# Side-chain edits in a minibinder against the DLP12 prophage putative kinase inhibitor

The target is a bacterial protein, the putative kinase inhibitor of the DLP12 prophage, and the binder is a helical miniprotein of 68 residues.

Target sequence: MRSFVRGMLLLAALALPEAGFAAEFSLTSPTIKDHSTIGNDHVFNGFGCAGQNVSPQLLWEHAPKDTKSFALTMYDPDAPTGSGWWHWVIFNIAPTVTSLPAGAGKSDSSSAPQGSIQSMTDFGQPGYGGPCPPSGDKPHRYIFTLYALKVDQLPLKPEASGAMVGYYLKQNALAKTSFTGMYGR

Starting binder: DEEEEEELRKARREMRRMIRRFQKKYGIEDDEFLDEFDDFFDKNPHDVDDAMVAFREIMVRMNRAVEQ

Predicted starting complex, target first:
Amino acid sequence: MRSFVRGMLLLAALALPEAGFAAEFSLTSPTIKDHSTIGNDHVFNGFGCAGQNVSPQLLWEHAPKDTKSFALTMYDPDAPTGSGWWHWVIFNIAPTVTSLPAGAGKSDSSSAPQGSIQSMTDFGQPGYGGPCPPSGDKPHRYIFTLYALKVDQLPLKPEASGAMVGYYLKQNALAKTSFTGMYGR
Amino acid sequence: DEEEEEELRKARREMRRMIRRFQKKYGIEDDEFLDEFDDFFDKNPHDVDDAMVAFREIMVRMNRAVEQ
């Protein structure tokens, strides 16, 4: 029994390689912590909201080795539309890109990664549109999702809806990672 | 009060501009969605939050119509 226990402890140590501590595919923002309140810089400017409408800085690490492109979405499932609200959709981000600067979501794409495509949001135009939920609602969830894709380009035009892009993302994803910002007023 | 009414008028103008911009960009020649939006305000003047709910619904429906 003593030799068996020693053998098991030694085997357990050898059976727990450092690969078990390999970092996960992760998406973060220095200005939006997971499940924290989205600050005024990122809030919509209009419809009774007085935010700056600046897309947040985003950073990601540890994408799957065979990633051919990235896509990012921002989606509010709590919007009272019966089908949520797509706030930001961008795809064909080169696999060498590991971050988006603050303001990357400008509607003219002037700060977006070269070769990327910003597609239609539920605001009826491409580009980042920040939170502006109805006053008095429970805070809405604003889900930022990064997809690592097995293809270098999606066969989609900038007019594609968030739902249509989302369909293609699910078909082509190697992995995805997300965080959620909260906003209410 | 007057502050709330001014905010609603500003929001209505912003929403109308976005609807018209969308229609022009995608060649929507009839004003069905814009008329629905205006009718909402003419019959039921509500606060900005009610207007925002109506606007979001109209935009989702317009996006679906263009995608089809």

The site is built mostly from loops. It includes the target's aromatic F44, F47 and F123, the stretches from A79 to G84, M120 to P126 and C132 to G136, and W85 on a strand.

All structures and changes in binding described here are computed, not measured. Each mutant is compared with its parent, the best design up to that point. Edited residues always belong to the binder.

## 1. F22->S and R56->E

F22 lies in the binder's first helix and R56 in its third. Neither has known partners, because the starting design cannot be placed reliably on the target. With F22->S and R56->E, predicted affinity falls below the parent's. The mutant is no easier to place, so the cost cannot be traced to a contact or to either edit. Both are discarded.

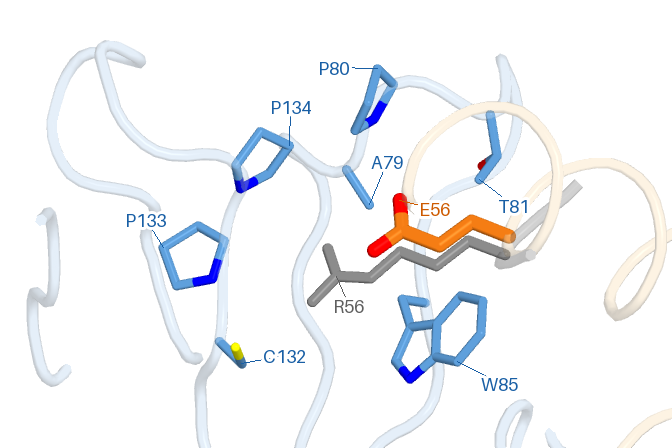
R56->E near target P80, T81 and W85, with the old side chain in gray, the new one in orange and target residues in blue. These views use one predicted model apiece and draw its polar contacts as dashes; a bond that most other predictions lack is treated as absent in the text.

## 2. N63->S

N63, in the third helix, likewise has no defined partner. Shortening it to serine is predicted to hurt binding. The binding mode remains uncertain and offers no explanation, and N63 stays.

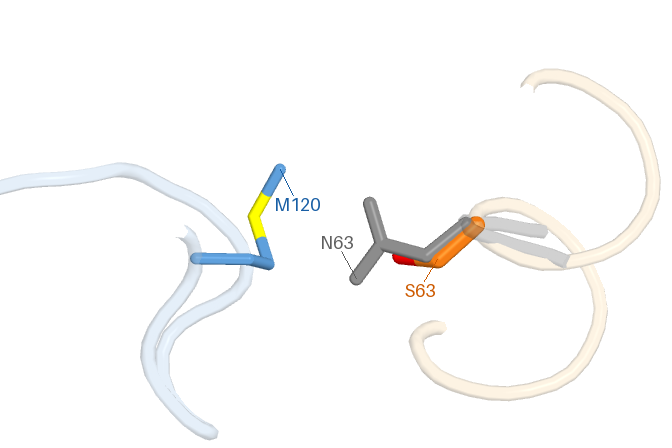
N63->S, shown with target M120.

## 3. D49->S and M59->R

These edits remove an acid and replace a hydrophobic side chain with a base, both in the third helix of the still unplaced parent. The mutant is predicted to underperform the parent. No dependable contacts emerge to apportion the loss, and neither edit is kept.

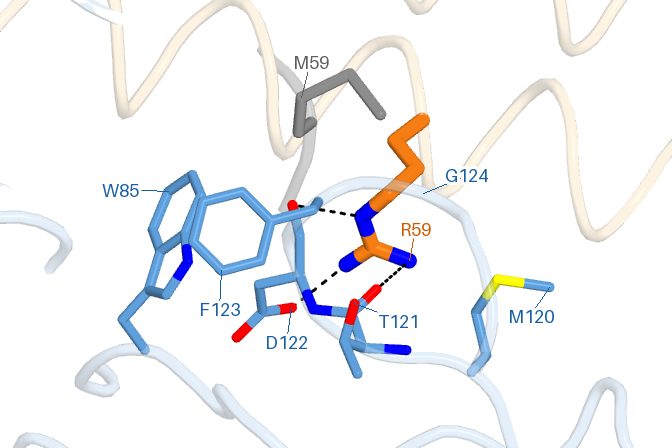
M59->R near target W85, D122 and F123.

## 4. E57->Q

E57->Q neutralizes a third-helix acid whose contacts are unknown. The modelled association with the target seems to deteriorate. With neither design settled on the site, the cause is unclear, and the starting sequence remains the parent.

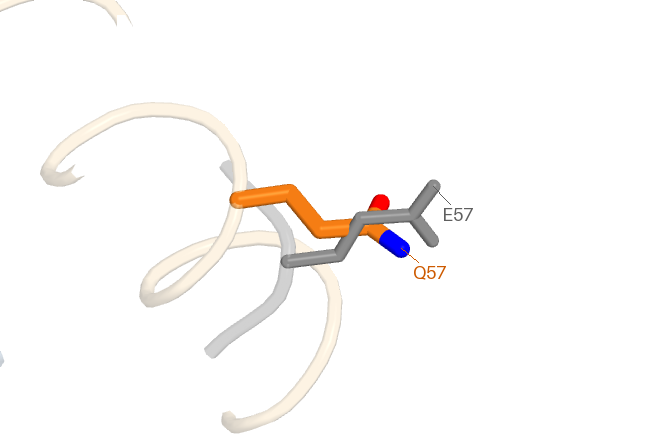
E57->Q, with no target residue close enough to draw.

## 5. M18->Y and R56->Q

M18 in the first helix and R56 in the third have no assignable partners in the parent. For M18->Y with R56->Q, the computed verdict is better binding, and the mutant becomes the parent.

The binder now adopts a well-defined position. Y18 sits against target F44, F47 and F123, while Q56 rests on target T81 and W85. An aromatic ring plausibly suits the phenylalanine cluster, and a smaller, neutral side chain may fit beside the tryptophan more easily than arginine. The gain belongs to the pair, since neither edit is tested alone.

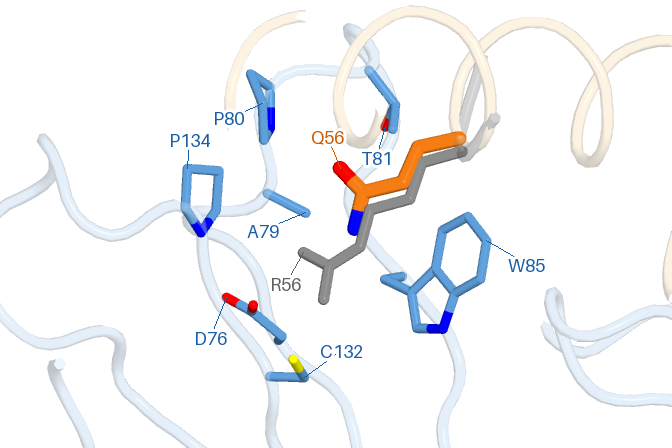
R56->Q near target P80, T81 and W85.

## 6. V53->L

V53, in the third helix, rests on target P80. If the binder takes on V53->L, its predicted engagement is essentially preserved. Leucine reaches target P134 as well as P80, but binder D49 loses its hydrogen bond to the backbone of target G136. The two effects may cancel, and V53 stays.

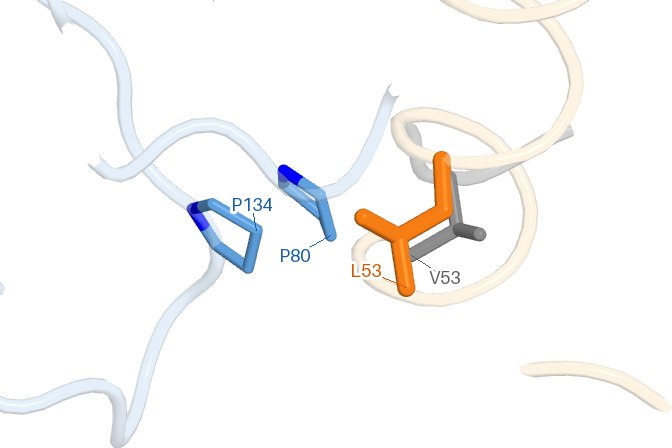
V53->L beside target P80 and P134.

## 7. E14->L

E14, in the first helix, lies against target F47 and hydrogen-bonds to its backbone. With E14->L, predicted affinity is diminished, and the binder's position becomes uncertain. Leucine could offer the ring a nonpolar surface but has no side-chain group for hydrogen bonding, which suggests that the polar contact matters. E14 is retained.

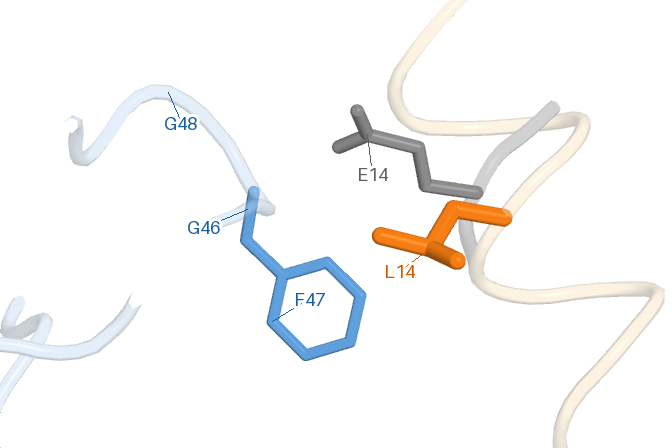
E14->L beside target G46, F47 and G48.

## 8. K25->R

K25, in the first helix, only grazes target P126. K25->R is predicted to help binding and is carried forward. Arginine makes fuller contact with P126 and also meets target M120. Because the charge is unchanged, the benefit probably comes from its longer reach and flat guanidinium group.

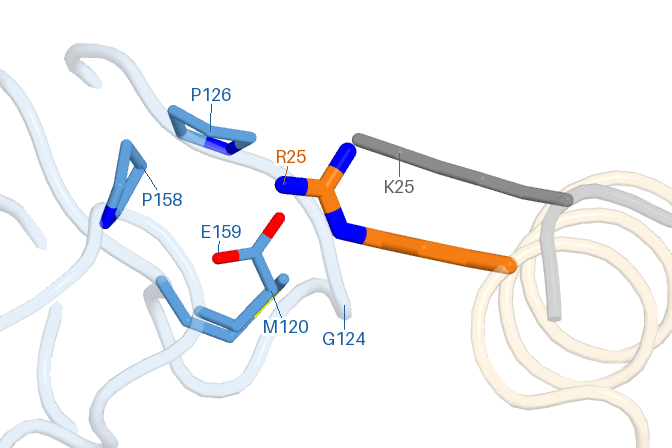
K25->R near target M120, G124 and P126.

## 9. F22->L

F22, in the first helix, lies over target G124. The binder carrying F22->L is predicted to fall far short of the parent, and it no longer docks in a reliable way. Glycine leaves the target backbone exposed, and a flat ring may cover it better than a branched aliphatic group can. F22 stays, and hydrophobicity alone appears insufficient here.

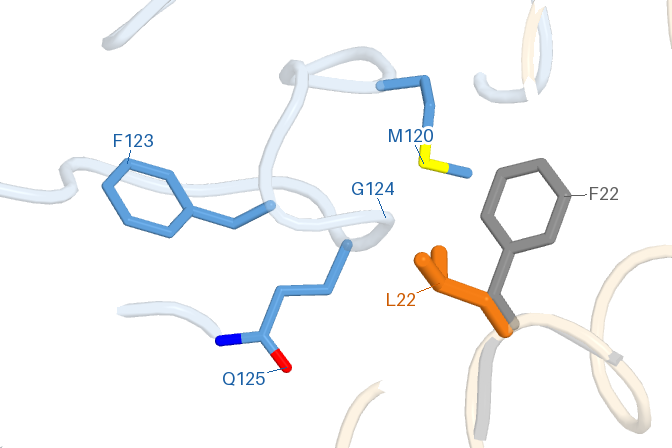
F22->L near target M120, F123, G124 and Q125.

## 10. M15->P

M15, within the first helix, contacts target F47. With M15->P, the modelled association seems to deteriorate sharply, leaving no trustworthy arrangement of the complex. Proline removes the flexible nonpolar side chain and lacks the amide hydrogen that a helix needs. Either could account for the loss, and the edit is dropped.

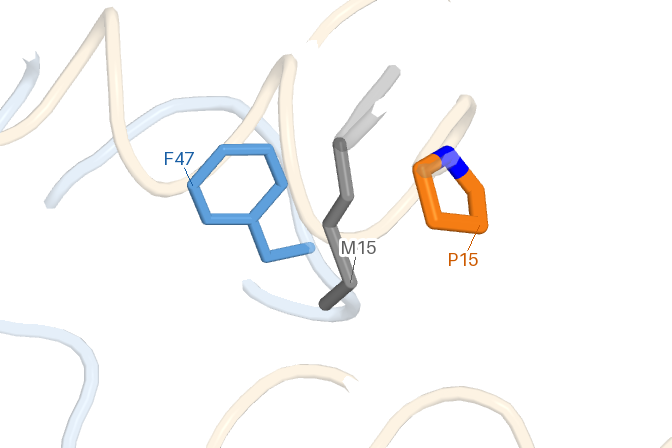
M15->P beside target F47.

## 11. Y18->S and V48->P

Y18 is nestled against target F44, F47 and F123, whereas V48, in the third helix, just brushes F47. For Y18->S with V48->P, the prediction is far worse binding, and the pair is discarded. The interface can no longer be defined. Stripping the ring from the aromatic cluster is a plausible cause, but the proline may also disturb its helix, and this mutant cannot separate the two.

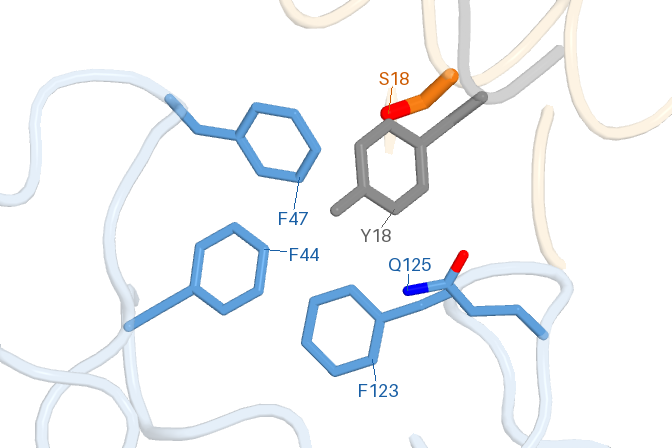
Y18->S near target F44, F47, F123 and Q125.

## 12. Y26->M

Y26, in the first helix, touches target M120 and E159 and hydrogen-bonds to the E159 backbone. With Y26->M, engagement is expected to be enhanced, and this mutant becomes the parent.

Methionine keeps the contact with E159 but gives up M120 and the hydrogen bond. Its neighbors gain, however: binder F22 now meets target M120, while R25 lies along target Q125 and hydrogen-bonds to the G124 backbone. A slimmer, more flexible residue may let this part of the helix seat better, repaying the lost bond.

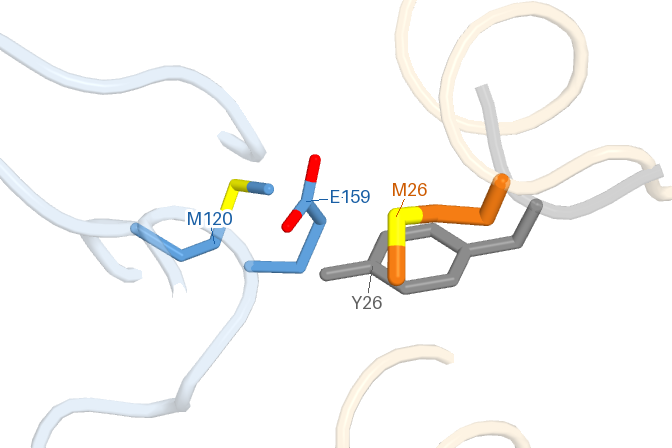
Y26->M beside target M120 and E159.

## 13. M52->I

M52, in the third helix, reaches target F47, C132 and P134. With M52->I, predicted affinity improves greatly over the parent, and the edit is carried forward. Of those partners, isoleucine retains only P134, so the contacts do not explain the gain. One possibility is that a compact, less flexible side chain fits against the proline with less crowding.

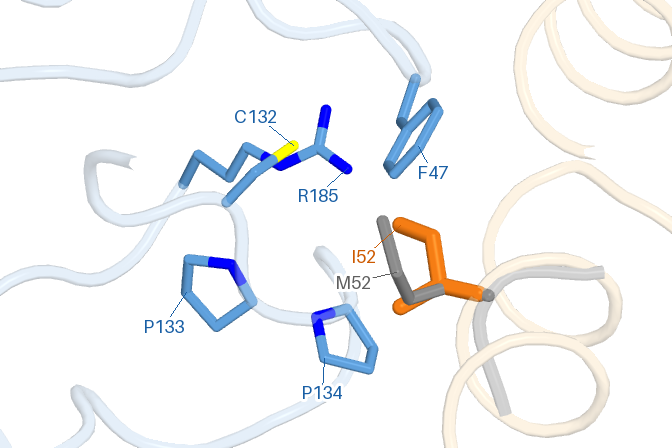
M52->I near target F47, C132 and P134.

## 14. M15->R

M15 still rests on target F47 in the current parent. M15->R is predicted to hurt binding severely, and the binder loses its defined placement. Arginine, unlike proline, is comfortable in a helix, yet it too is costly. Together the two mutants suggest a need for an uncharged, helix-compatible side chain against F47, and methionine is kept.

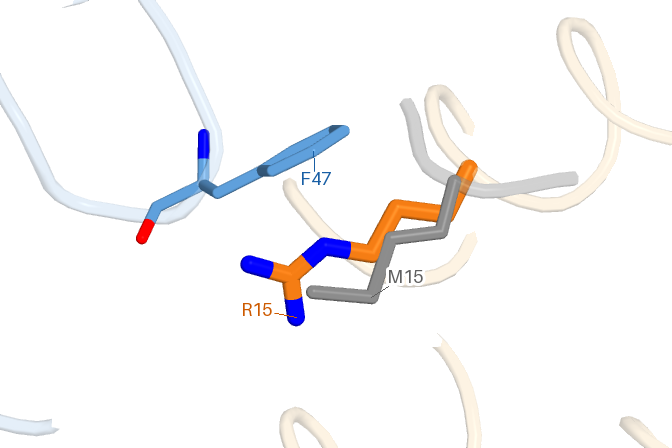
M15->R beside target F47.

## 15. Q56->Y

Q56 leans on target W85. The mutant carrying Q56->Y is predicted to bind less well than the parent and is set aside.

Tyrosine touches target A79, P80, T81 and W85 and hydrogen-bonds to the C132 backbone. Elsewhere, binder V53 loses target P80, and binder R64 loses its hydrogen bond to target S83. The bulky ring may win local contacts by displacing the rest of the third helix.

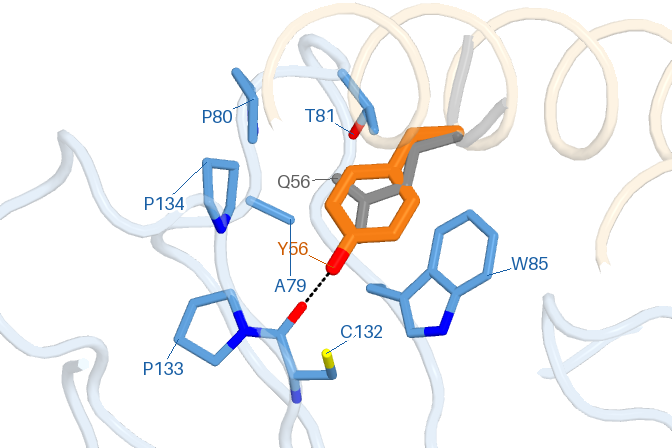
Q56->Y among target A79, P80, T81, W85 and C132.

## 16. D1->S and R17->E

D1 is in the binder's N-terminal loop and R17 in its first helix, and neither has a persistent target partner. With D1->S and R17->E, the modelled association seems to hold. The new residues also make no lasting contact, which probably explains why even a charge reversal is tolerated. The parent is unchanged.

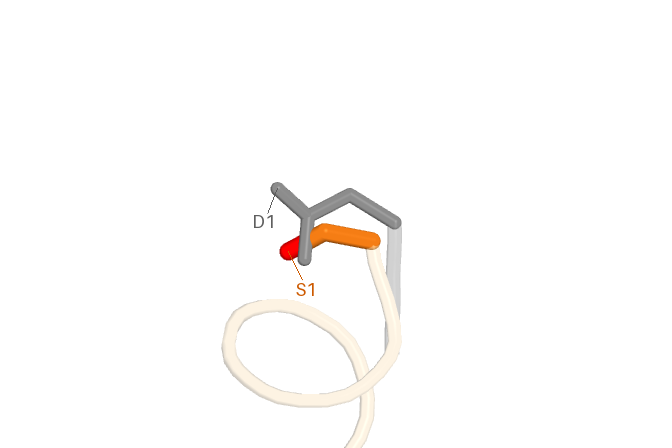
D1->S, with no target residue close enough to draw.

## 17. V60->I

V60, in the third helix, sits against target T81 and W85. For V60->I, the computed verdict is no appreciable difference. Isoleucine keeps both partners and adds target D122, and binder Q56 gains target T81. Meanwhile, binder V53 loses target P80 and binder M59 loses target F123. The added bulk seems to redistribute the packing without improving it, so V60 stays.

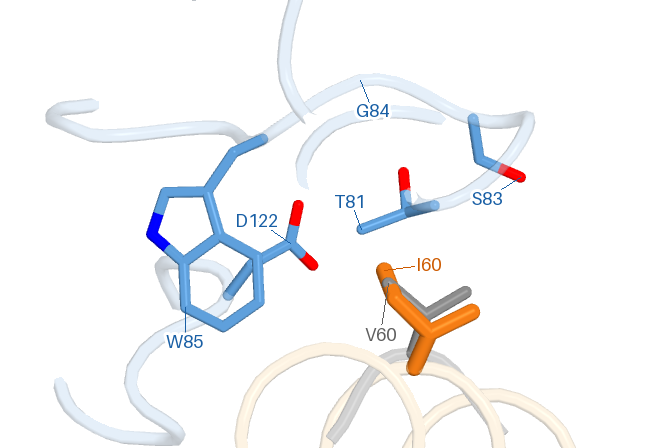
V60->I near target T81, W85 and D122.

## 18. E57->S

E57 makes only glancing contact with target P80 and T81. With E57->S, predicted engagement is largely preserved. Serine has no stable partner, and the hydrogen bond from binder R64 to target S83 disappears at little apparent cost. Position 57 seems peripheral in this complex, although E57->Q was unfavorable in the unplaced starting design. The edit is not adopted.

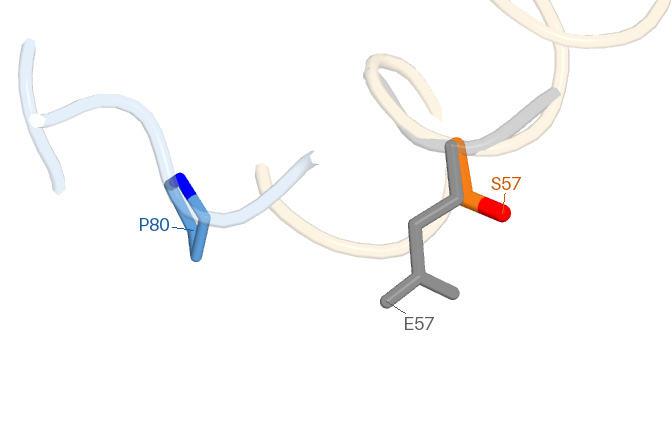
E57->S beside target P80.

## What the target asks of a binder

The best design is mutant 13, which carries M18->Y, K25->R, Y26->M, M52->I and R56->Q. It has a confidently modelled interface and is predicted to bind far better than the starting design.

Final binder: DEEEEEELRKARREMRRYIRRFQKRMGIEDDEFLDEFDDFFDKNPHDVDDAIVAFQEIMVRMNRAVEQ

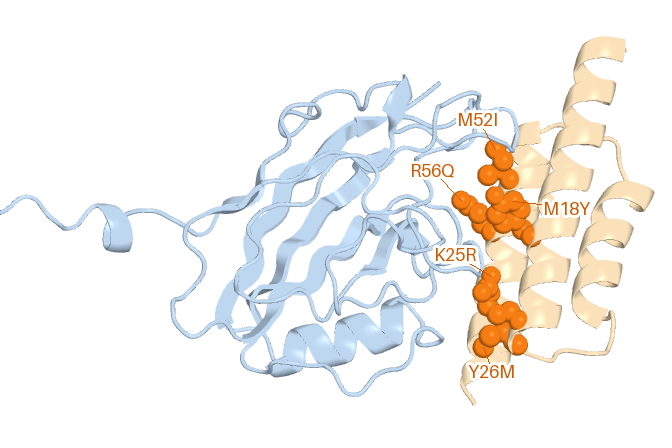
The final complex, with the target in pale blue, the binder in pale orange and the side chains that differ from the start as orange spheres.

On the first helix, the predictions favor enclosing target F47 with binder A11, E14, M15 and Y18. Position 14 is best served by a hydrogen-bonding side chain and position 15 by a flexible nonpolar one. An aromatic ring at 18, meeting target F44, F47 and F123, also appears favorable, though it was only tested alongside other edits. Further along, the models prefer phenylalanine at 22 over target M120 and G124, arginine at 25, and methionine rather than tyrosine at 26.

On the third helix, the predictions favor moderate size: isoleucine at 52 against target P134, and glutamine rather than tyrosine at 56. Binder F55, Q56, M59 and V60 surround target W85, and slightly larger aliphatic residues at 53 or 60 bring no advantage. Binder D49 hydrogen-bonds to target S135 and G136, R64 to target S83, and E67 to target S161, although their individual worth is not established.

The models argue against leucine at 14 or 22, proline or arginine at 15, and a bulky ring at 56. They favor side chains that let their neighbors seat well, even when the edited residue itself touches less of the target.